The target is a heat-shock protein from Candidatus Aerophobetes.

Target sequence: MAKKKDKVMVFPTVCAYHDEKDENLIIEVELPGVKKKDLKLEMTDEGFCASGERADSIYQACYSFLHEITLDEAKAKFDSGLLTITVPFQKPAKPKEIIIE

Starting nanobody, numbered sequentially along the chain: DVQLVESGGGLVQAGGSLRLSCAASGFRFRIFAMYWGRQAPGKGREWVSGILGLGGTTYYASSVKGRFTISRDNAKNTLYLQMNNLKPEDTALYYCATAIMGGGVGGPQPVYWGQGTQVTVSS

The two are predicted to dock like this:
Amino acid sequence: MAKKKDKVMVFPTVCAYHDEKDENLIIEVELPGVKKKDLKLEMTDEGFCASGERADSIYQACYSFLHEITLDEAKAKFDSGLLTITVPFQKPAKPKEIIIE
Amino acid sequence: DVQLVESGGGLVQAGGSLRLSCAASGFRFRIFAMYWGRQAPGKGREWVSGILGLGGTTYYASSVKGRFTISRDNAKNTLYLQMNNLKPEDTALYYCATAIMGGGVGGPQPVYWGQGTQVTVSS
């Protein structure tokens, strides 16, 4: 009898862009046929990895952030096979007057 | 530049053990998943094992589960594969790999492979 084949690793398309106000990094990961319960997303201030398992394949995508981000305010949404990650950039420090001695 | 350099291959008798290493550079190693693949003579390349960078979740092909252990040392930018109870069918060129994306516009994820290290298991 034929044995079940091992799952194939798939590296899906990732799109990354800034929103109109340049306040957030938006990342979209295409994960067709992956169910939300089979999706794992891990993130740090340096980047993220998403993994989604199907019967015949394992989808994986990792992304390295170029800019400083606000991890605590990151959001993720998964709908119809599309994972959308919204990552706010760190806000600029307020200006300070530097005293010249 | 992404560089992946495998080492630790060799000739071993069935039932023996080897530990493979993959030295990585040119990217933020700790955040990317890393993989081992292999290619036996006359066959296509197959995935052997994978490990996530952040949570350390692991994956193993059914043919090696229970015998092989993938691990990583993020401080040394090094990926490992401990191979125990080796069998002749494990004979292959073993590659480490990663898929890296960041900082730019989207698209297909480029996959980077090392040059490979040969493992030969005699009966």
């Amino acid at each position: 009898m034929a044995k079940k084949k091992d799952k194939v690793m798939v590296f899906p398309t990732v799109c990354a862009y800034h929103d109109e106000k340049d306040e957030n990094l938006i990342i979209e990961v295409e994960l067709p046929g992956v169910k939300k319960k089979d999706l794992k997303l891990e993130m740090t201030d340096e980047g993220f990895c998403a993994s989604g398992e199907r019967a015949d394949s394992i989808y994986q995508a990792c992304y390295s952030f170029l800019h400083e981000i606000t991890l605590d305010e990151a959001k993720a949404k998964f709908d119809s096979g599309l994972l959308t990650i919204t990552v706010p950039f760190q806000k600029p420090a307020k200006p300070k007057e530097i005293i010249i001695e | 530049d992404v560089q992946l350099v495998e080492s630790g291959g060799g000739l071993v008798q069935a039932g023996g053990s080897l530990r493979l290493s993959c030295a990585a550079s040119g990217f933020r190693f700790r955040i990317f998943a890393m993989y081992w693949g292999r290619q036996a003579p006359g066959k296509g390349r197959e995935w052997v094992s994978g490990i996530l960078g952040l949570g350390g979740t692991t994956y193993y092909a059914s043919s090696v589960k229970g015998r092989f252990t993938i691990s990583r040392d993020n401080a040394k930018n090094t990926l490992y594969l401990q191979m125990n109870n080796l069998k002749p069918e494990d004979t292959a060129l073993y590659y480490c790999a990663t898929a890296i994306m960041g900082g730019g516009v989207g698209g297909p994820q480029p996959v980077y492979w090392g040059q490979g290290t040969q493992v030969t298991v005699s009966s």

All structures and binding outcomes here are computed, and none has been measured.

Step 1 is Y59R/G107H, which is predicted to be detrimental to binding compared with the starting nanobody, our first reference. Binder Tyr59 lies against target Met9 and Ile58, while Gly107 in CDR3 pairs its backbone with that of target Val14. The variant cannot be placed reliably, so lost nonpolar packing and a crowded backbone are only guesses at the cause.

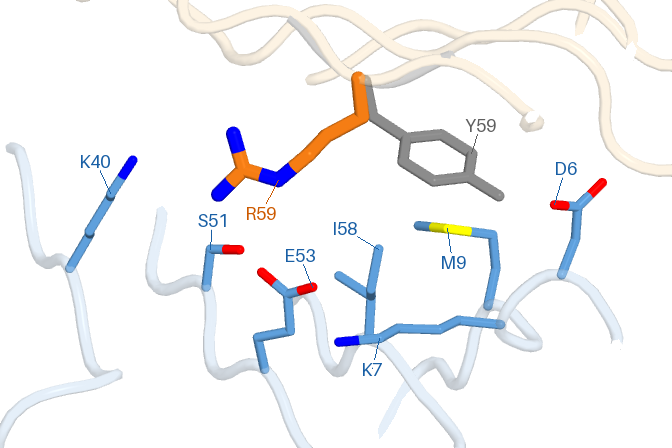
Y59R overlaid on the earlier pose near target Met9 and Ile58, with the old side chain gray, the new one orange and target residues blue. Each close-up shows one of several predicted models, with close polar atoms joined by dashes; only those that persist from model to model count as bonds in the text.

In step 2, with G103V/Q109F, the binder's modelled hold loosens. The backbone of binder Gly103 hydrogen-bonds to target Tyr63 and Ser64. Binder Gln109 fits against target Phe11, Val14 and Ala61 and bonds to the backbone of Pro12 and Gln60. Phenylalanine cannot make those side-chain bonds, though without a dependable pose either substitution could be responsible.

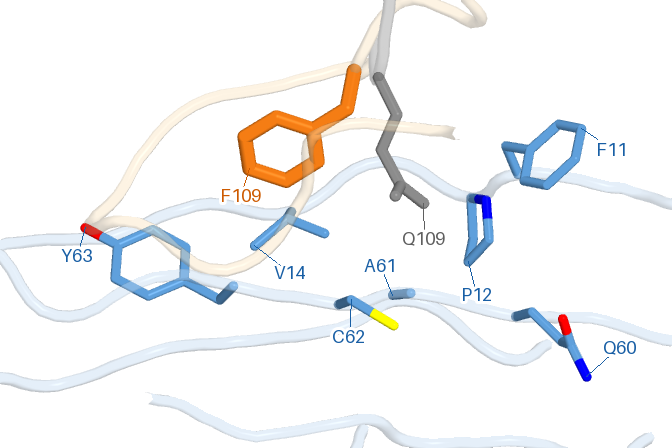
Q109F overlaid on the earlier pose, among target Phe11, Pro12, Val14 and Gln60.

Step 3, G55N/Q109Y, appears to disfavor binding in the model. Gly55 in CDR2 originally makes a backbone hydrogen bond to target Glu42, and the new contacts are uncertain. Tyrosine can hydrogen-bond, but at binder position 109 its bulky ring probably cannot reproduce the geometry of glutamine's amide.

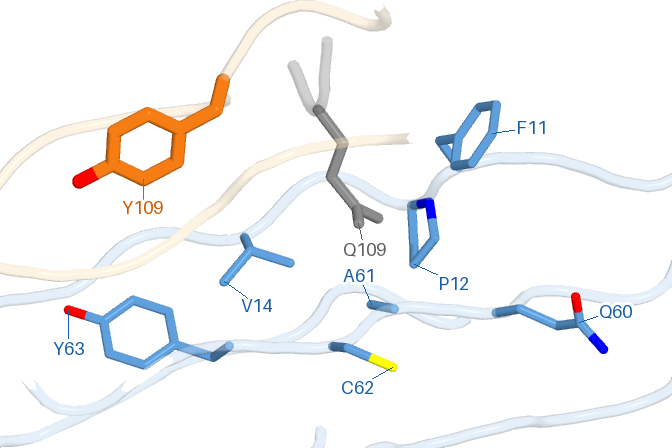
Q109Y with target Phe11, Pro12, Val14 and Ala61.

If the binder acquires G107V/Q109M in step 4, the complex is expected to be less stable. Again no trustworthy pose emerges. Methionine is near glutamine in size but lacks its amide, and branched valine may hinder backbone pairing with target Val14. The two effects cannot be separated.

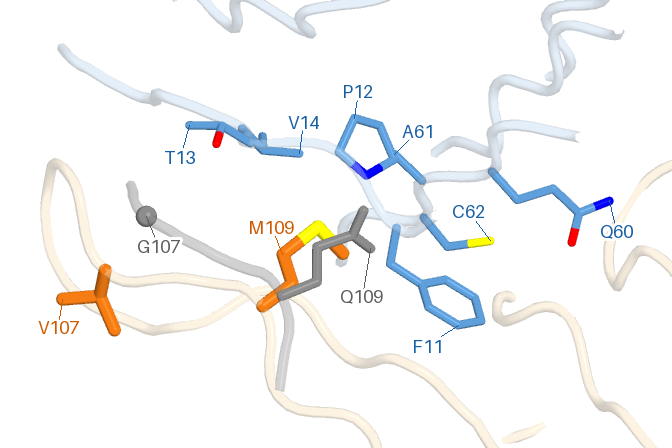
G107V/Q109M overlaid on the earlier pose, beside target Phe11, Thr13, Val14 and Gln60.

Under A99L/V105G, step 5, the predicted interaction is disfavored. Binder Ala99 rests on target Phe11, and binder Val105 only grazes target Ala16. Leucine might crowd the aromatic ring, or glycine might make CDR3 too mobile, but the variant's placement is too uncertain to tell.

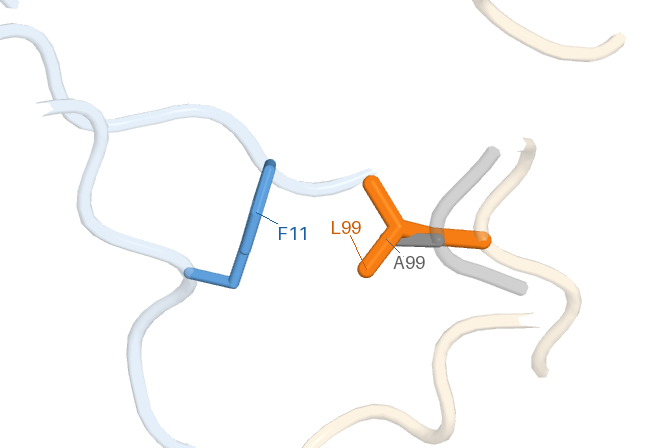
A99L beside target Phe11.

Step 6 puts F32N/M101L on the binder, and computed affinity roughly matches the reference. Phe32 in CDR1 covers target Cys62 and Ser64, whereas asparagine just brushes Cys62. Binder Leu101 keeps methionine's packing against target Val14 and Tyr63, but both this position and binder Arg28 lose their hydrogen bonds to target Ser64. The thinner contacts do not explain the level result, and the pair is not kept.

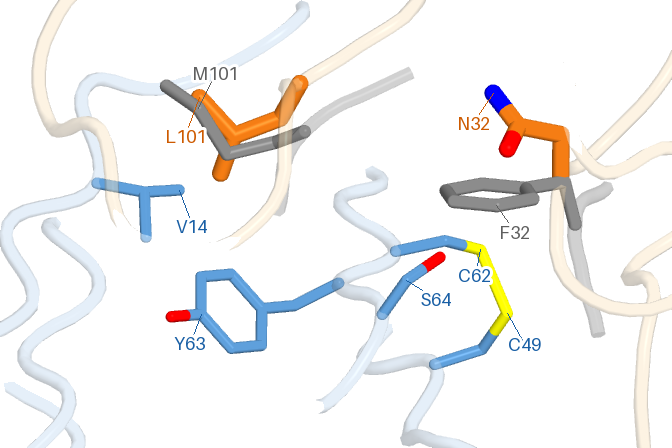
F32N/M101L with target Val14, Cys62, Tyr63 and Ser64.

As far as predicted binding goes, A99P/V111I in step 7 is about neutral. Both CDR3 positions touch target Phe11 before and after, and binder Tyr59 gains a hydrogen bond to target Gln60. The ring seems to accept some variety in its compact nonpolar neighbors. The starting design remains the reference.

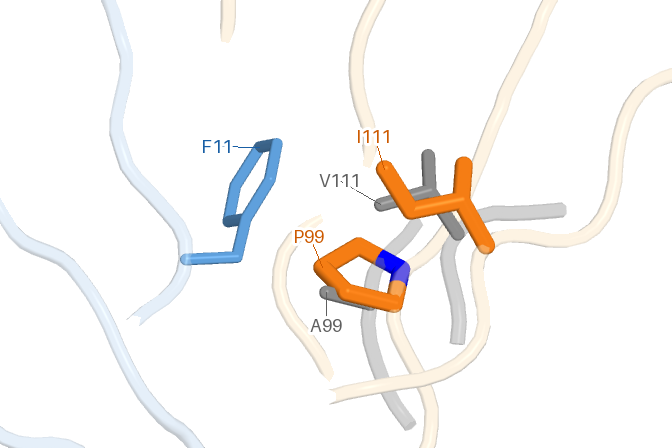
A99P/V111I around target Phe11.

With I31V/A33S in step 8, the modelled hold tightens, and this becomes the reference. Binder Val31 meets target Glu46 and Ser64 as isoleucine did, and binder Ser33, like alanine, only skims target Cys49, Gln60 and Cys62. Nearby, binder Arg30 adds packing to its salt bridge with target Glu46. CDR1 may settle more comfortably, but the substituted residues' own contacts do not account for the gain.

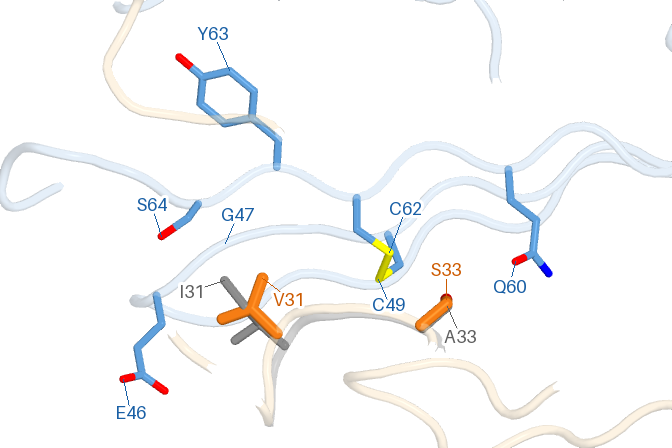
I31V/A33S with target Glu46, Cys49, Gln60 and Ser64.

Taken as a pair, L52T/G107L in step 9 appears to disfavor modelled binding and is dropped. The light contact at binder position 52 moves from target Gln60 to Cys49 and Cys62, and that at binder position 107 moves from target Thr13 and Val14 to Val14, Cys15 and Ala16. The whole binder shifts: its Arg30 loses the salt bridge to target Glu46, which its Arg28 takes up while releasing target Ser64. Added bulk at 107 could be what displaces it.

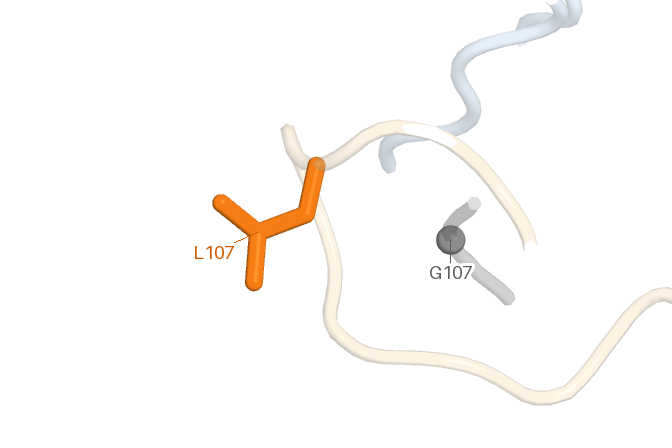
G107L with the previous binder laid onto the new pose and no target residue near enough to draw.

Given Y35F/G55T in step 10, the complex is expected to be about as stable as before, so the reference stands. Binder Phe35 still lies on target Met9 and Phe11 but loses tyrosine's packing and hydrogen bond with Gln60. Binder Thr55 leans on target Glu42 in place of glycine's backbone bond. Either both substitutions are tolerated or one offsets the other.

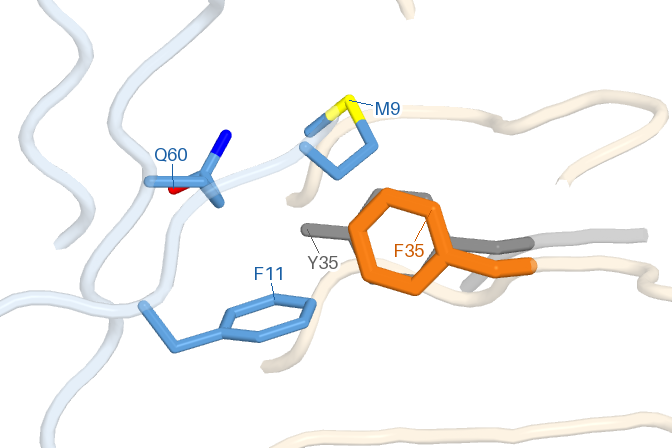
Y35F with target Met9, Phe11 and Gln60.

Under A99G/Q109R, step 11, the predicted interaction is strongly disfavored. No reliable pose is available, but glycine removes the methyl group that meets target Phe11, and arginine brings a long, charged side chain to a site where neutral glutamine bonds to the target backbone. Each variant replacing binder Gln109 has fared worse, though always alongside another substitution.

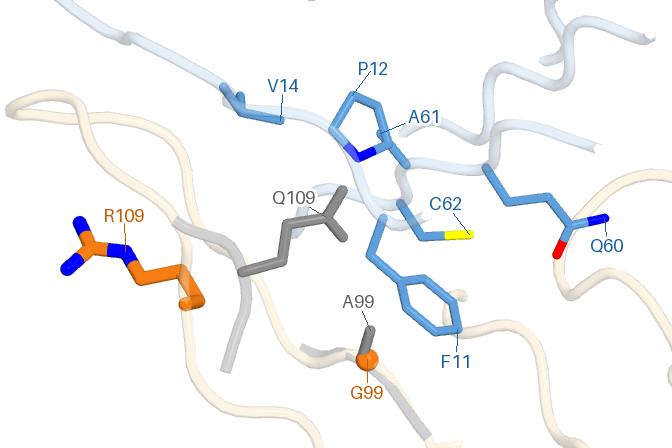
A99G/Q109R overlaid on the earlier pose, near target Phe11, Pro12, Val14 and Gln60.

Step 12 introduces V31I/Y59L, and computed affinity stays close to the reference. Restoring binder Ile31 keeps contact with target Glu46 and Ser64, although binder Arg30 loses its packing on Glu46. At binder position 59, tyrosine touches target Met9 in this reference, while leucine touches Ile58 instead. A nonpolar replacement seems workable there, but neither substitution is carried forward.

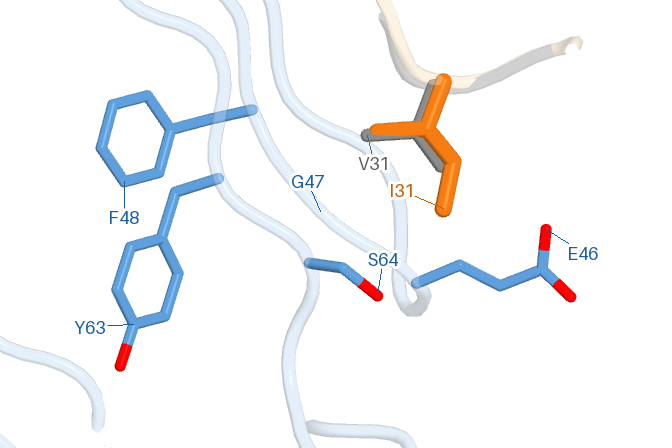
V31I with target Glu46, Phe48 and Ser64.

For predicted binding, G55I/P110K in step 13 is beneficial, making it the new reference. Binder Ile55 retains the backbone bond to target Glu42 and adds packing against Lys40 and Glu42, plausibly along the nonpolar stems of these charged residues. Binder position 110 has no lasting target contact as proline or lysine. That points toward Ile55, although an indirect effect of Lys110 on CDR3 remains possible.

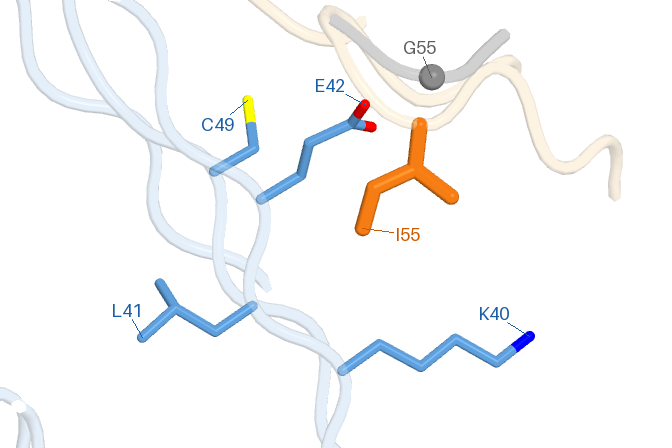
G55I with target Lys40, Glu42 and Cys49.

With Y59N/G107K in step 14, the modelled hold loosens sharply. Binder Asn59 gives up tyrosine's packing on target Met9 and Ile58 and hardly reaches Gln60. Binder Lys107 loses the backbone pairing with target Val14, and framework Trp47 comes away from target Phe11. Weakening separate parts of the interface at once may explain the size of the drop.

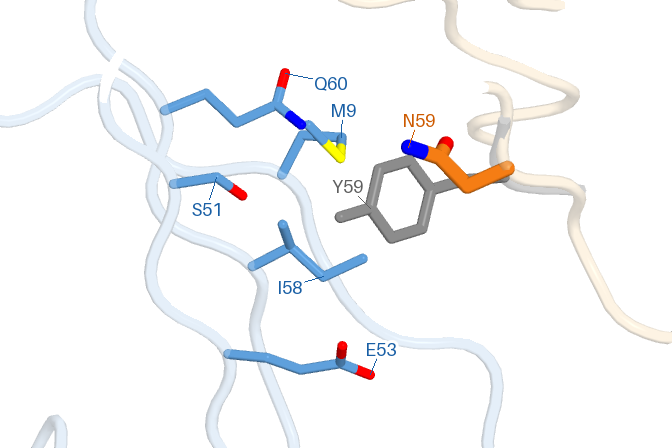
Y59N with target Met9, Ile58 and Gln60.

Step 15, R28K/Y59N, appears to disfavor binding in the model. Binder Arg28 hydrogen-bonds to target Ser64 and the backbone of Glu46 and Phe65, whereas lysine makes only glancing contact. Binder Asn59 again leaves target Met9 and Ile58, and binder Trp47 again loses target Phe11. The repetition suggests that a short polar residue suits position 59 poorly, though it is never tested alone.

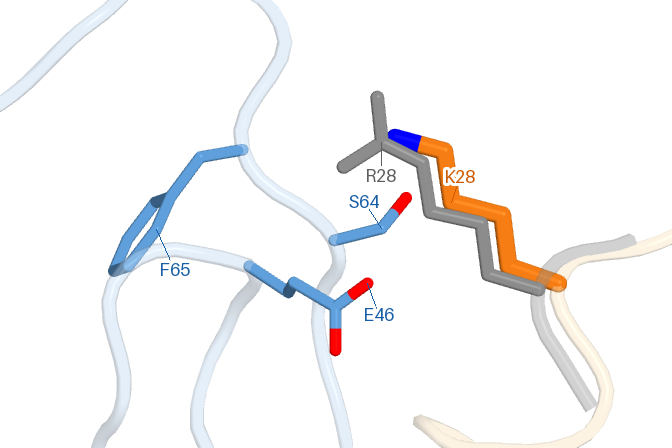
R28K with target Glu46, Ser64 and Phe65.

Once the binder acquires L52I/G106S in step 16, the complex is expected to be more stable, and both substitutions are kept. Binder Ile52 sits against target Gln60 as leucine did. Where binder Gly106 only brushed the target, serine packs against its Cys15 and hydrogen-bonds to the backbone of its Ala16. Binder Met101 and Gly103 regain backbone pairing with target Ser64, while binder Ile55 loses its bond to target Glu42 and binder Arg30 its packing on target Glu46. A better-anchored CDR3 plausibly outweighs those losses.

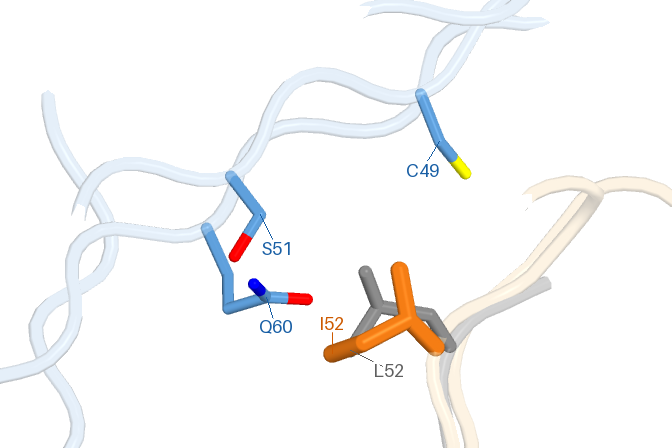
L52I with target Cys49, Ser51 and Gln60.

The best design overall carries I31V/A33S/L52I/G55I/G106S/P110K and is predicted to bind far better than the start, with a confidently modelled interface.

Final sequence: DVQLVESGGGLVQAGGSLRLSCAASGFRFRVFSMYWGRQAPGKGREWVSGIIGLIGTTYYASSVKGRFTISRDNAKNTLYLQMNNLKPEDTALYYCATAIMGGGVSGPQKVYWGQGTQVTVSS

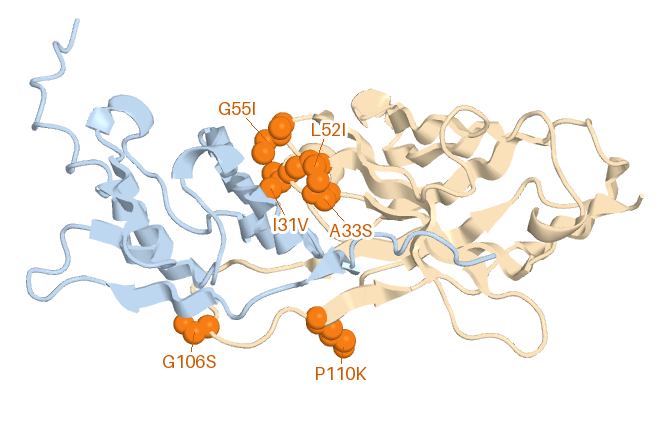
The final complex, with the target pale blue, the binder pale orange and side chains that differ from the start as orange spheres.

The predictions favor a binder that covers this target's nonpolar patches and hydrogen-bonds to its exposed backbone. Target Met9 and Phe11 take the aromatic rings of binder Tyr35 and Trp47, with compact nonpolar residues at 99 and 111 flanking Phe11. Binder position 59 suits tyrosine or perhaps leucine. In CDR3, the favored arrangement keeps glutamine at 109, glycine at 103 and 107 for backbone pairing with target Ser64 and Val14, a nonpolar side chain at 101, and serine at 106.

Elsewhere on the binder, the predictions favor arginine at 28 for backbone bonds, valine at 31 against target Glu46, serine at 33 and isoleucine at 52 beside target Gln60, and isoleucine at 55 across target Lys40, Glu42 and Cys49. They argue against replacing Gln109, adding bulk at 107, or putting asparagine or arginine at 59. Since the substitutions all come in pairs, each single-position preference is an inference.